The target was adenosylcobinamide kinase from Halomonadaceae.

Target sequence: MQSVIGGACSGRRQLAAQRFPCAGWHRLVKGEGAEECLAGHAGREVLVVDGIAAWLSAALAEIPDDDALRETWLRLLDGFVAAPCEAVLILDEMGRGIVPMDSAARRLRDHNGWLVQAAVERSRVAWYLRHGLFKQLK

Starting minibinder sequence: GLSKAQIIAIYQADVQEYIDDLNHLSDLAAEGNPEHTPRILPVLIMVTRNFEQKTRDFKRKMAQ

Here is the predicted structure of the unmutated complex.
């Protein structure tokens, strides 16, 4: 598993396309697990997985318990680690927000930060991008 | 309309974003990767100009 991390318009997808020109591409659908994602891409050596922030936002709306939500996205990450192909995750750096955010927005930012940390820990390689310039974290 | 506290919080986030940009560019400059070296100065100029505009906007909003 590998991770490509950055904010909006940072160049994450461009980097992934350049490094993995023959990759399959998949945008996660609401409620989708790693097995469901991988089933559509049998035989691929590399799969770029996008839409993780939107998927997390949808899961947050359905799962009010933080421990259960954490377990849900940990299962997703562990599923990609165990995958027969190399999963390359497109991940969002959500900025340090305005303090008067609503509780759902704050909760999303917190869980996304924890998810990104967990993904980097599980990745063989991780890149961090700002303004189309990448730095290798591992 | 935003309160003055909200205007300050937005600007604090803008300052932190600029600091993160500068740290990233500093790290890349220290690495010396030829792929990035010719882009460091143009990106630095761009992010600095963007931050100058955010500072002008902040000053204007705080004067109201």
């Amino acid at each position: 598993m590998q991770s490509v991390i950055g904010g909006a318009c940072s160049g994450r997808r461009q980097l992934a396309a350049q490094r993995f020109p023959c990759a399959g591409w998949h945008r996660l659908v609401k409620g989708e697990g790693a097995e469901e994602c991988l089933a559509g891409h049998a035989g691929r050596e590399v799969l770029v997985v996008d839409g993780i922030a939107a998927w997390l936002s949808a899961a947050l709306a359905e799962i009010p318990d933080d421990d259960a939500l954490r377990e849900t996205w940990l299962r997703l990450l562990d599923g990609f680690v165990a995958a027969p192909c190399e999963a390359v995750l497109i991940l969002d750096e959500m900025g340090r927000g305005i303090v008067p955010m609503d509780s759902a927005a704050r909760r999303l930012r917190d869980h996304n930060g924890w998810l990104v940390q967990a993904a980097v820990e599980r990745s063989r390689v991780a890149w961090y991008l700002r303004h189309g310039l990448f730095k290798q974290l591992k | 309309g935003l309160s003055k506290a909200q205007i300050i919080a937005i600007y604090q986030a803008d300052v932190q974003e600029y600091i993160d940009d500068l740290n990233h560019l500093s790290d890349l400059a220290a690495e010396g990767n030829p792929e990035h070296t010719p882009r460091i100065l143009p990106v630095l100029i761009m992010v600095t100009r963007n931050f100058e505009q955010k500072t002008r906007d902040f000053k204007r909003k705080m004067a109201q």

Every structure and binding outcome described here was predicted by computation, and none was measured.

## Design 1: E17P+E35A+H36F

The binder's Glu17, in helix 1, formed a salt bridge and a backbone hydrogen bond with target Arg130. In the binder's loop, Glu35 and His36 lay against target Phe134, and His36 also touched Leu133 and hydrogen-bonded to the Phe134 backbone. Where E17P+E35A+H36F was made, predicted affinity fell sharply. No reliable pose emerged. Proline may have disrupted the helix while removing the salt bridge, but no edit was tested alone.

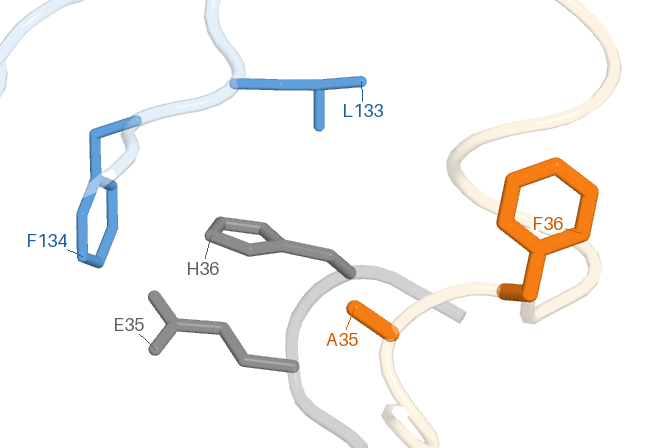
H36F and E35A laid onto the starting pose, with old side chains gray, new ones orange, and target Leu133 and Phe134 blue. The close-ups each come from a single predicted structure, whose polar contacts are dashed; some don't hold up in repeat predictions, and the text doesn't count them.

## Design 2: R39L

Binder Arg39, in helix 2, touched target Leu133 and hydrogen-bonded to the backbones of His131 and Gly132. The computed verdict on R39L was essentially unchanged binding. Leucine kept only the Leu133 contact, and binder His36 lost its bond to target Phe134, suggesting that these hydrogen bonds added little net benefit here. The starting design remained the incumbent.

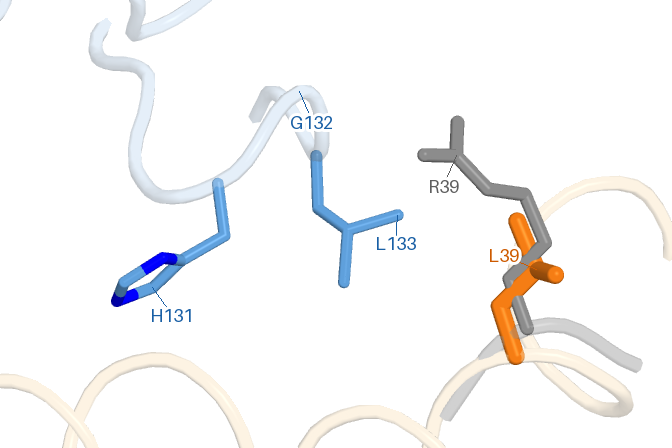
R39L beside target His131, Gly132 and Leu133.

## Design 3: M46Q

Binder Met46, in helix 2, rested on target His131. The predicted effect of M46Q on binding was negligible. Glutamine made no lasting contact, so the methionine's packing was probably dispensable. The edit was not kept.

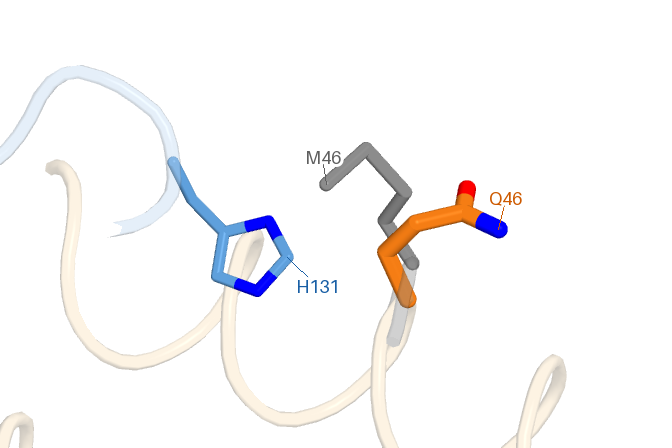
M46Q beside target His131.

## Design 4: I10M+D20R+H24I

Along binder helix 1, Ile10 touched target Ile98, Asp20 paired with target Arg96, and His24 met target Tyr128 and Arg130 while hydrogen-bonding to the Leu133 backbone. With I10M+D20R+H24I, modelled binding weakened greatly. The binder could not be placed with confidence. Charge repulsion near target Arg96 and loss of the histidine's contacts were both plausible causes.

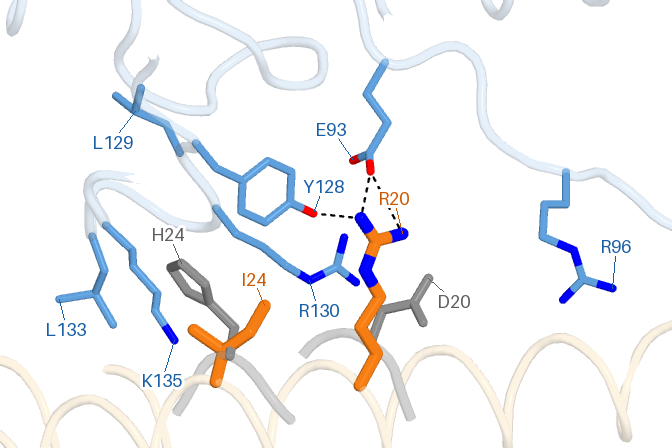
H24I and D20R with target Glu93, Arg96, Tyr128, Leu129, Arg130, Leu133 and Lys135.

## Design 5: H36Q

The binder's loop residue His36 lay against target Leu133 and Phe134 and hydrogen-bonded to the latter's backbone. The H36Q variant showed far better predicted binding and became the incumbent. Glutamine made the same contacts, so these did not explain the gain. Its flexible amide may have met the backbone with better geometry than a rigid ring allowed.

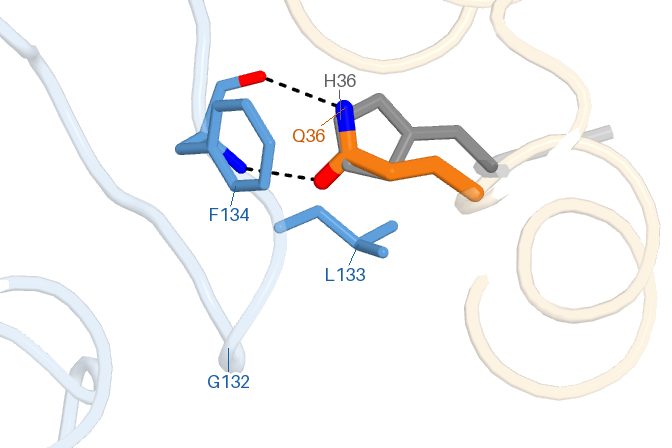
H36Q beside target Gly132, Leu133 and Phe134.

## Design 6: I8T+D20N+H24F

In the incumbent's helix 1, Ile8 had no stable target contact and Asp20 now only grazed target Arg130. Binder His24 touched target Tyr128, Arg130 and Leu133, bonding to the Leu133 backbone. Judged against the incumbent, the I8T+D20N+H24F variant's predicted hold was firmer, and all three edits were carried forward.

Phe24 gave up the hydrogen bond but extended its packing to target Leu129, Phe134 and Lys135. Thr8 and Asn20 were as uninvolved as their predecessors. Elsewhere, binder Asp21 gained packing against target His131, and binder Glu17 lost its backbone hydrogen bond to target Arg130. A hydrophobic ring spread across the target's strands was the likeliest benefit, although H24F was never isolated.

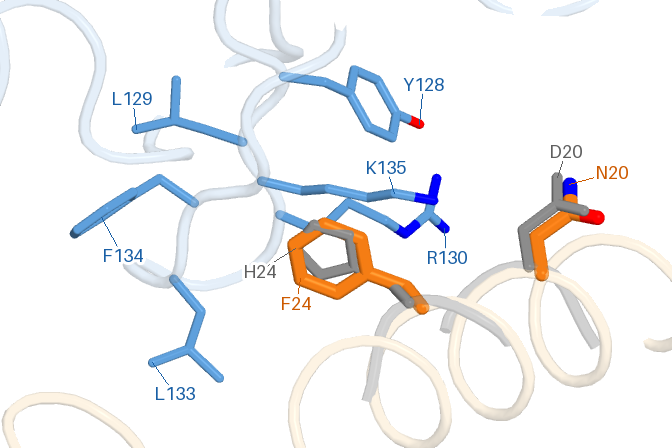
H24F and D20N with target Tyr128, Leu129, Arg130, Leu133, Phe134 and Lys135.

## Design 7: N20D+P34A+Q36N

Binder Asn20 brushed target Arg130. In the loop, Pro34 had no regular partner, while Gln36 held target Leu133 and Phe134. Where N20D+P34A+Q36N was made, predicted affinity was roughly preserved, and the incumbent stayed. Asn36 retained the packing and the backbone bond, suggesting that a shorter amide could serve. Salt bridges appeared from binder Asp20 to target Arg96 and from binder Glu35 to target Arg19, without evident net gain.

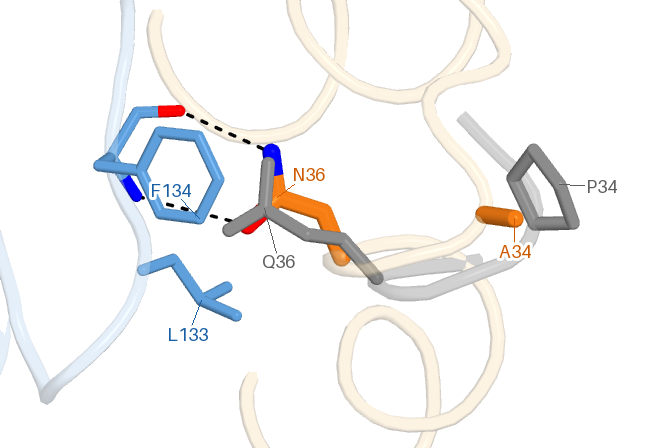
Q36N and P34A with target Leu133 and Phe134.

## Design 8: V43W

Binder Val43, in helix 2, sat against target His131 and Leu133. The computed verdict on V43W was greatly reduced binding. Tryptophan touched the same residues, but binder Met46 lost contact with His131. Since that contact had seemed dispensable, the likelier problem was a bulky ring prying apart closely fitted surfaces.

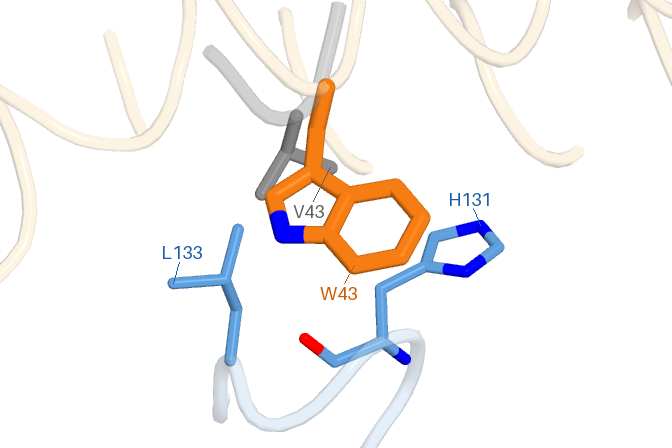
V43W beside target His131 and Leu133.

## Design 9: F24V+D27I+Q36S

Binder Phe24 spanned the target's strands, its helix 1 neighbor Asp27 packed and formed a salt bridge with target Lys135, and Gln36 bonded to target Phe134. The predicted effect of F24V+D27I+Q36S on binding was strongly unfavorable. No trustworthy pose was found. Aromatic packing, a charge pair and the loop's reach may all have suffered together.

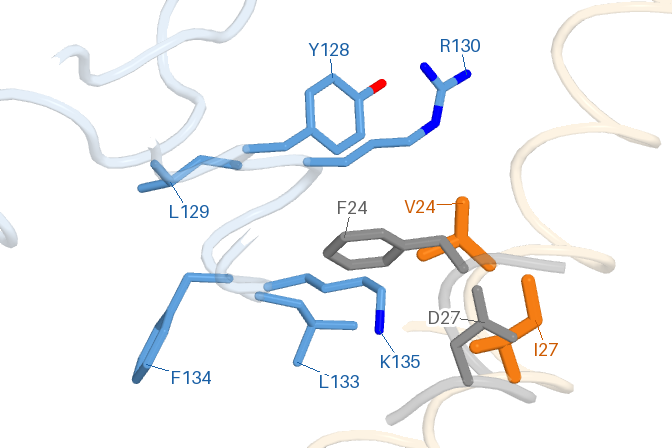
F24V and D27I with target Tyr128, Leu129, Arg130, Leu133, Phe134 and Lys135.

## Design 10: I10L

The incumbent's Ile10 touched Ile98 and Val99 in a target loop. With I10L, modelled binding held about steady. Leucine kept only the Val99 contact, suggesting that this hydrophobic patch did not demand an exact shape. Isoleucine was retained.

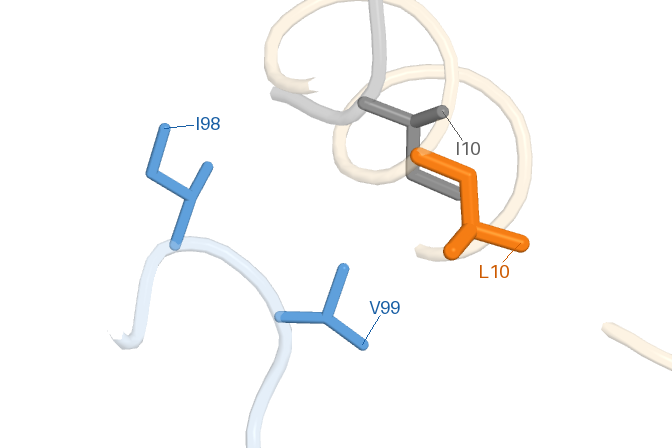
I10L beside target Ile98 and Val99.

## Design 11: K61R

Binder Lys61, late in helix 2, had no persistent target contact. The K61R variant showed much the same predicted binding and was set aside. Arginine found no partner either, as expected of a conservative edit away from the interface.

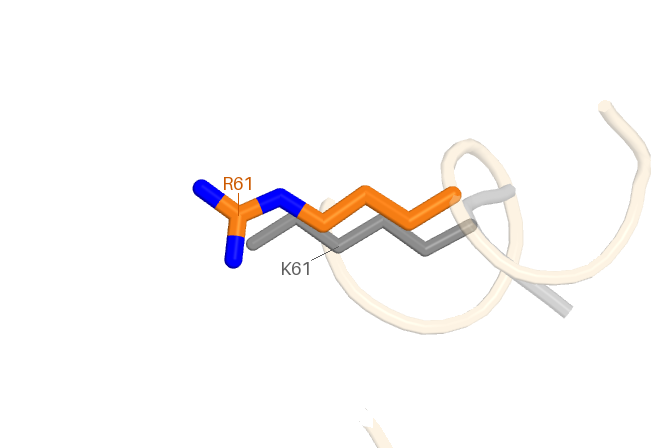
K61R, with no target residue near enough to draw.

## Design 12: Q16S

Binder Gln16, in helix 1, did not consistently engage the target. Against the incumbent, the Q16S variant's predicted hold was neither clearly firmer nor looser. Serine also stayed unengaged, which probably explained the indifference, and the edit was dropped.

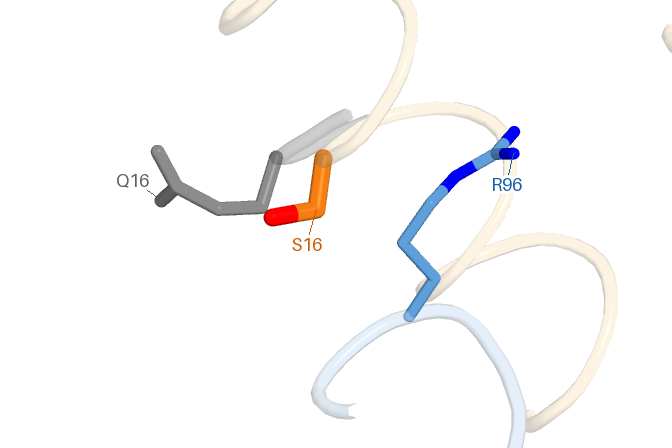
Q16S with target Arg96.

## Design 13: D21Q

Binder Asp21, in helix 1, formed a salt bridge with target Arg130 and both touched and hydrogen-bonded to His131. Where D21Q was made, predicted affinity fell. Glutamine kept the hydrogen bond and lay against Arg130, but lost the salt bridge and the His131 packing. The negative charge therefore appeared to matter.

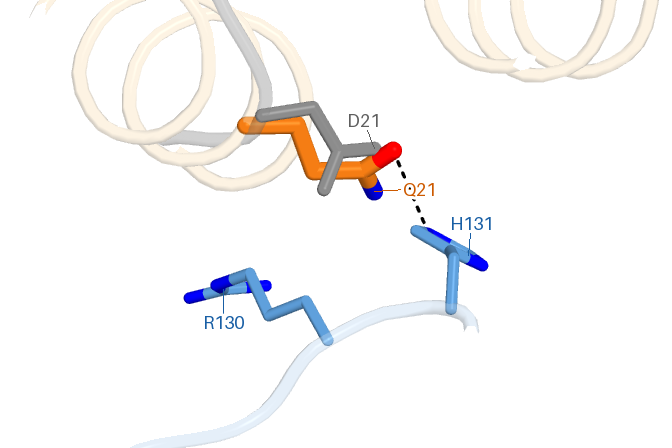
D21Q beside target Arg130 and His131.

## Design 14: L25M+Q36I+V43Q

Binder Leu25, in helix 1, skimmed target Leu133, while Gln36 held target Leu133 and Phe134, and Val43 met target His131 and Leu133. The computed verdict on L25M+Q36I+V43Q was reduced binding. Met25 settled onto Leu133, but Ile36 kept only its Phe134 packing and Gln43 lost His131. Removing the loop's amide and putting a polar group in valine's place may have outweighed the added contact.

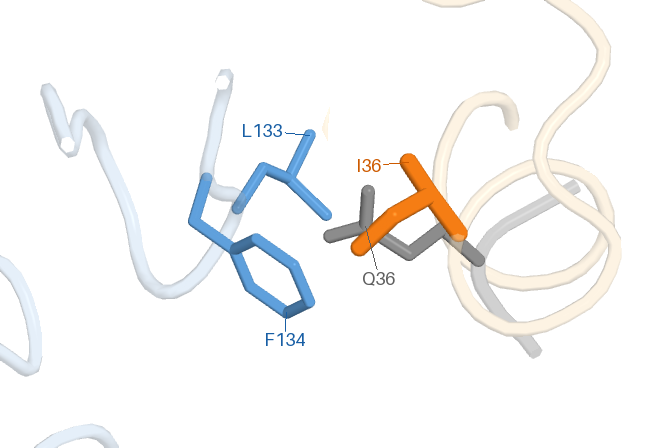
Q36I beside target Leu133 and Phe134.

## Design 15: N20S+F24M+L28E

In binder helix 1, Asn20 grazed target Arg130, Phe24 covered the strands, and Leu28 rested on target Leu133 and Lys135. The predicted effect of N20S+F24M+L28E on binding was highly unfavorable. Ser20 had no lasting contact, Met24 reached only target Tyr128, Leu133 and Phe134, and Glu28 scarcely met target Phe134 and Lys135.

Binder Asp21 shifted its packing from target His131 to Arg130, which binder Glu17 also pressed against, and binder Glu35 paired with target Arg19. These additions apparently could not offset the thinner hydrophobic cover.

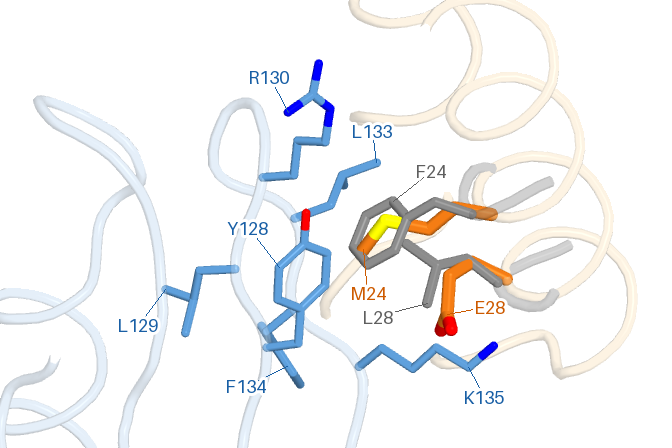
F24M and L28E with target Tyr128, Leu129, Arg130, Leu133, Phe134 and Lys135.

## Design 16: I10V+Q36W+V43E

Binder Ile10 touched target Ile98 and Val99, while binder Gln36 and Val43 shared target Leu133 and met Phe134 and His131, respectively. With I10V+Q36W+V43E, modelled binding weakened severely. Val10 lost its contacts and Glu43 lost Leu133, although Trp36 kept the glutamine's interactions. Binder Leu28, Arg39 and Met46 also let go of target Lys135, Gly132 and His131, respectively losing packing, a hydrogen bond and packing. Added bulk and a charge beside the target's leucine may have unsettled the fit.

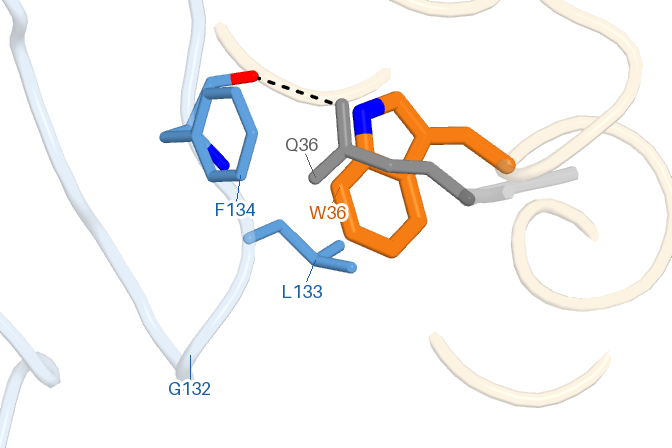
Q36W beside target Gly132, Leu133 and Phe134.

## Design 17: A9E

Binder Ala9, in helix 1, made glancing contact with target Ile98. The A9E variant showed essentially unchanged predicted binding and was not kept. Glutamate packed against Ile98, but a charged side chain probably gained little from a hydrophobic partner.

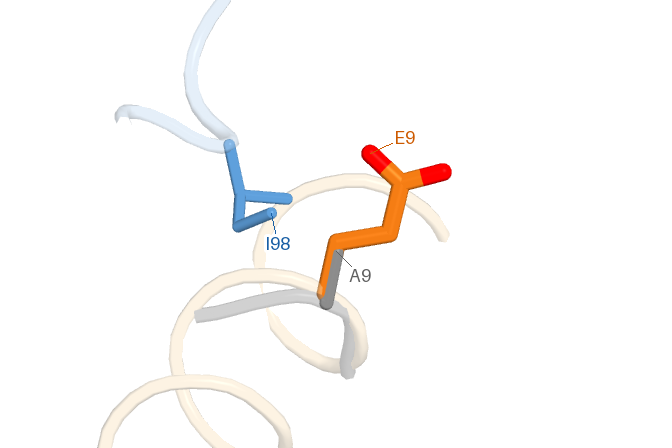
A9E beside target Ile98.

## The final design and the target's preferences

The best overall was design 6, which carried I8T+D20N+H24F+H36Q. It had a confidently modelled interface and was predicted to bind far better than the start.

Final sequence: GLSKAQITAIYQADVQEYINDLNFLSDLAAEGNPEQTPRILPVLIMVTRNFEQKTRDFKRKMAQ

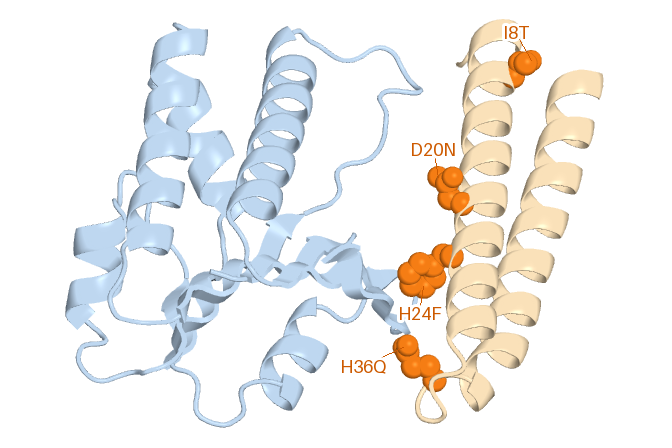
The final complex, with the target pale blue, the binder pale orange and the side chains that differ from the start as orange spheres.

The predictions favored a binder that covered the target's strands and connecting turn from Tyr128 to Lys135. The clearest gain came from glutamine at binder position 36, beside the target's Phe134 backbone, where asparagine also appeared acceptable. Single edits further supported a negative charge at position 21, facing target Arg130, and compact valine at position 43, against target His131 and Leu133. Combined edits pointed less certainly to phenylalanine at 24, aspartate at 27 and leucine at 28. Binder Glu17 and Val47 also contacted the final site, but neither was tested alone, while positions 10, 39 and 46 each tolerated a substitution.

The predictions disfavored great bulk at binder position 43 and loss of the charge at 21. On the weaker evidence of combined edits, they also argued against proline in helix 1, nonaromatic residues at 24, a charge at 28, large aromatic or aliphatic residues at 36, and polar residues at 43. Extra salt bridges outside the main patch brought no evident predicted gain.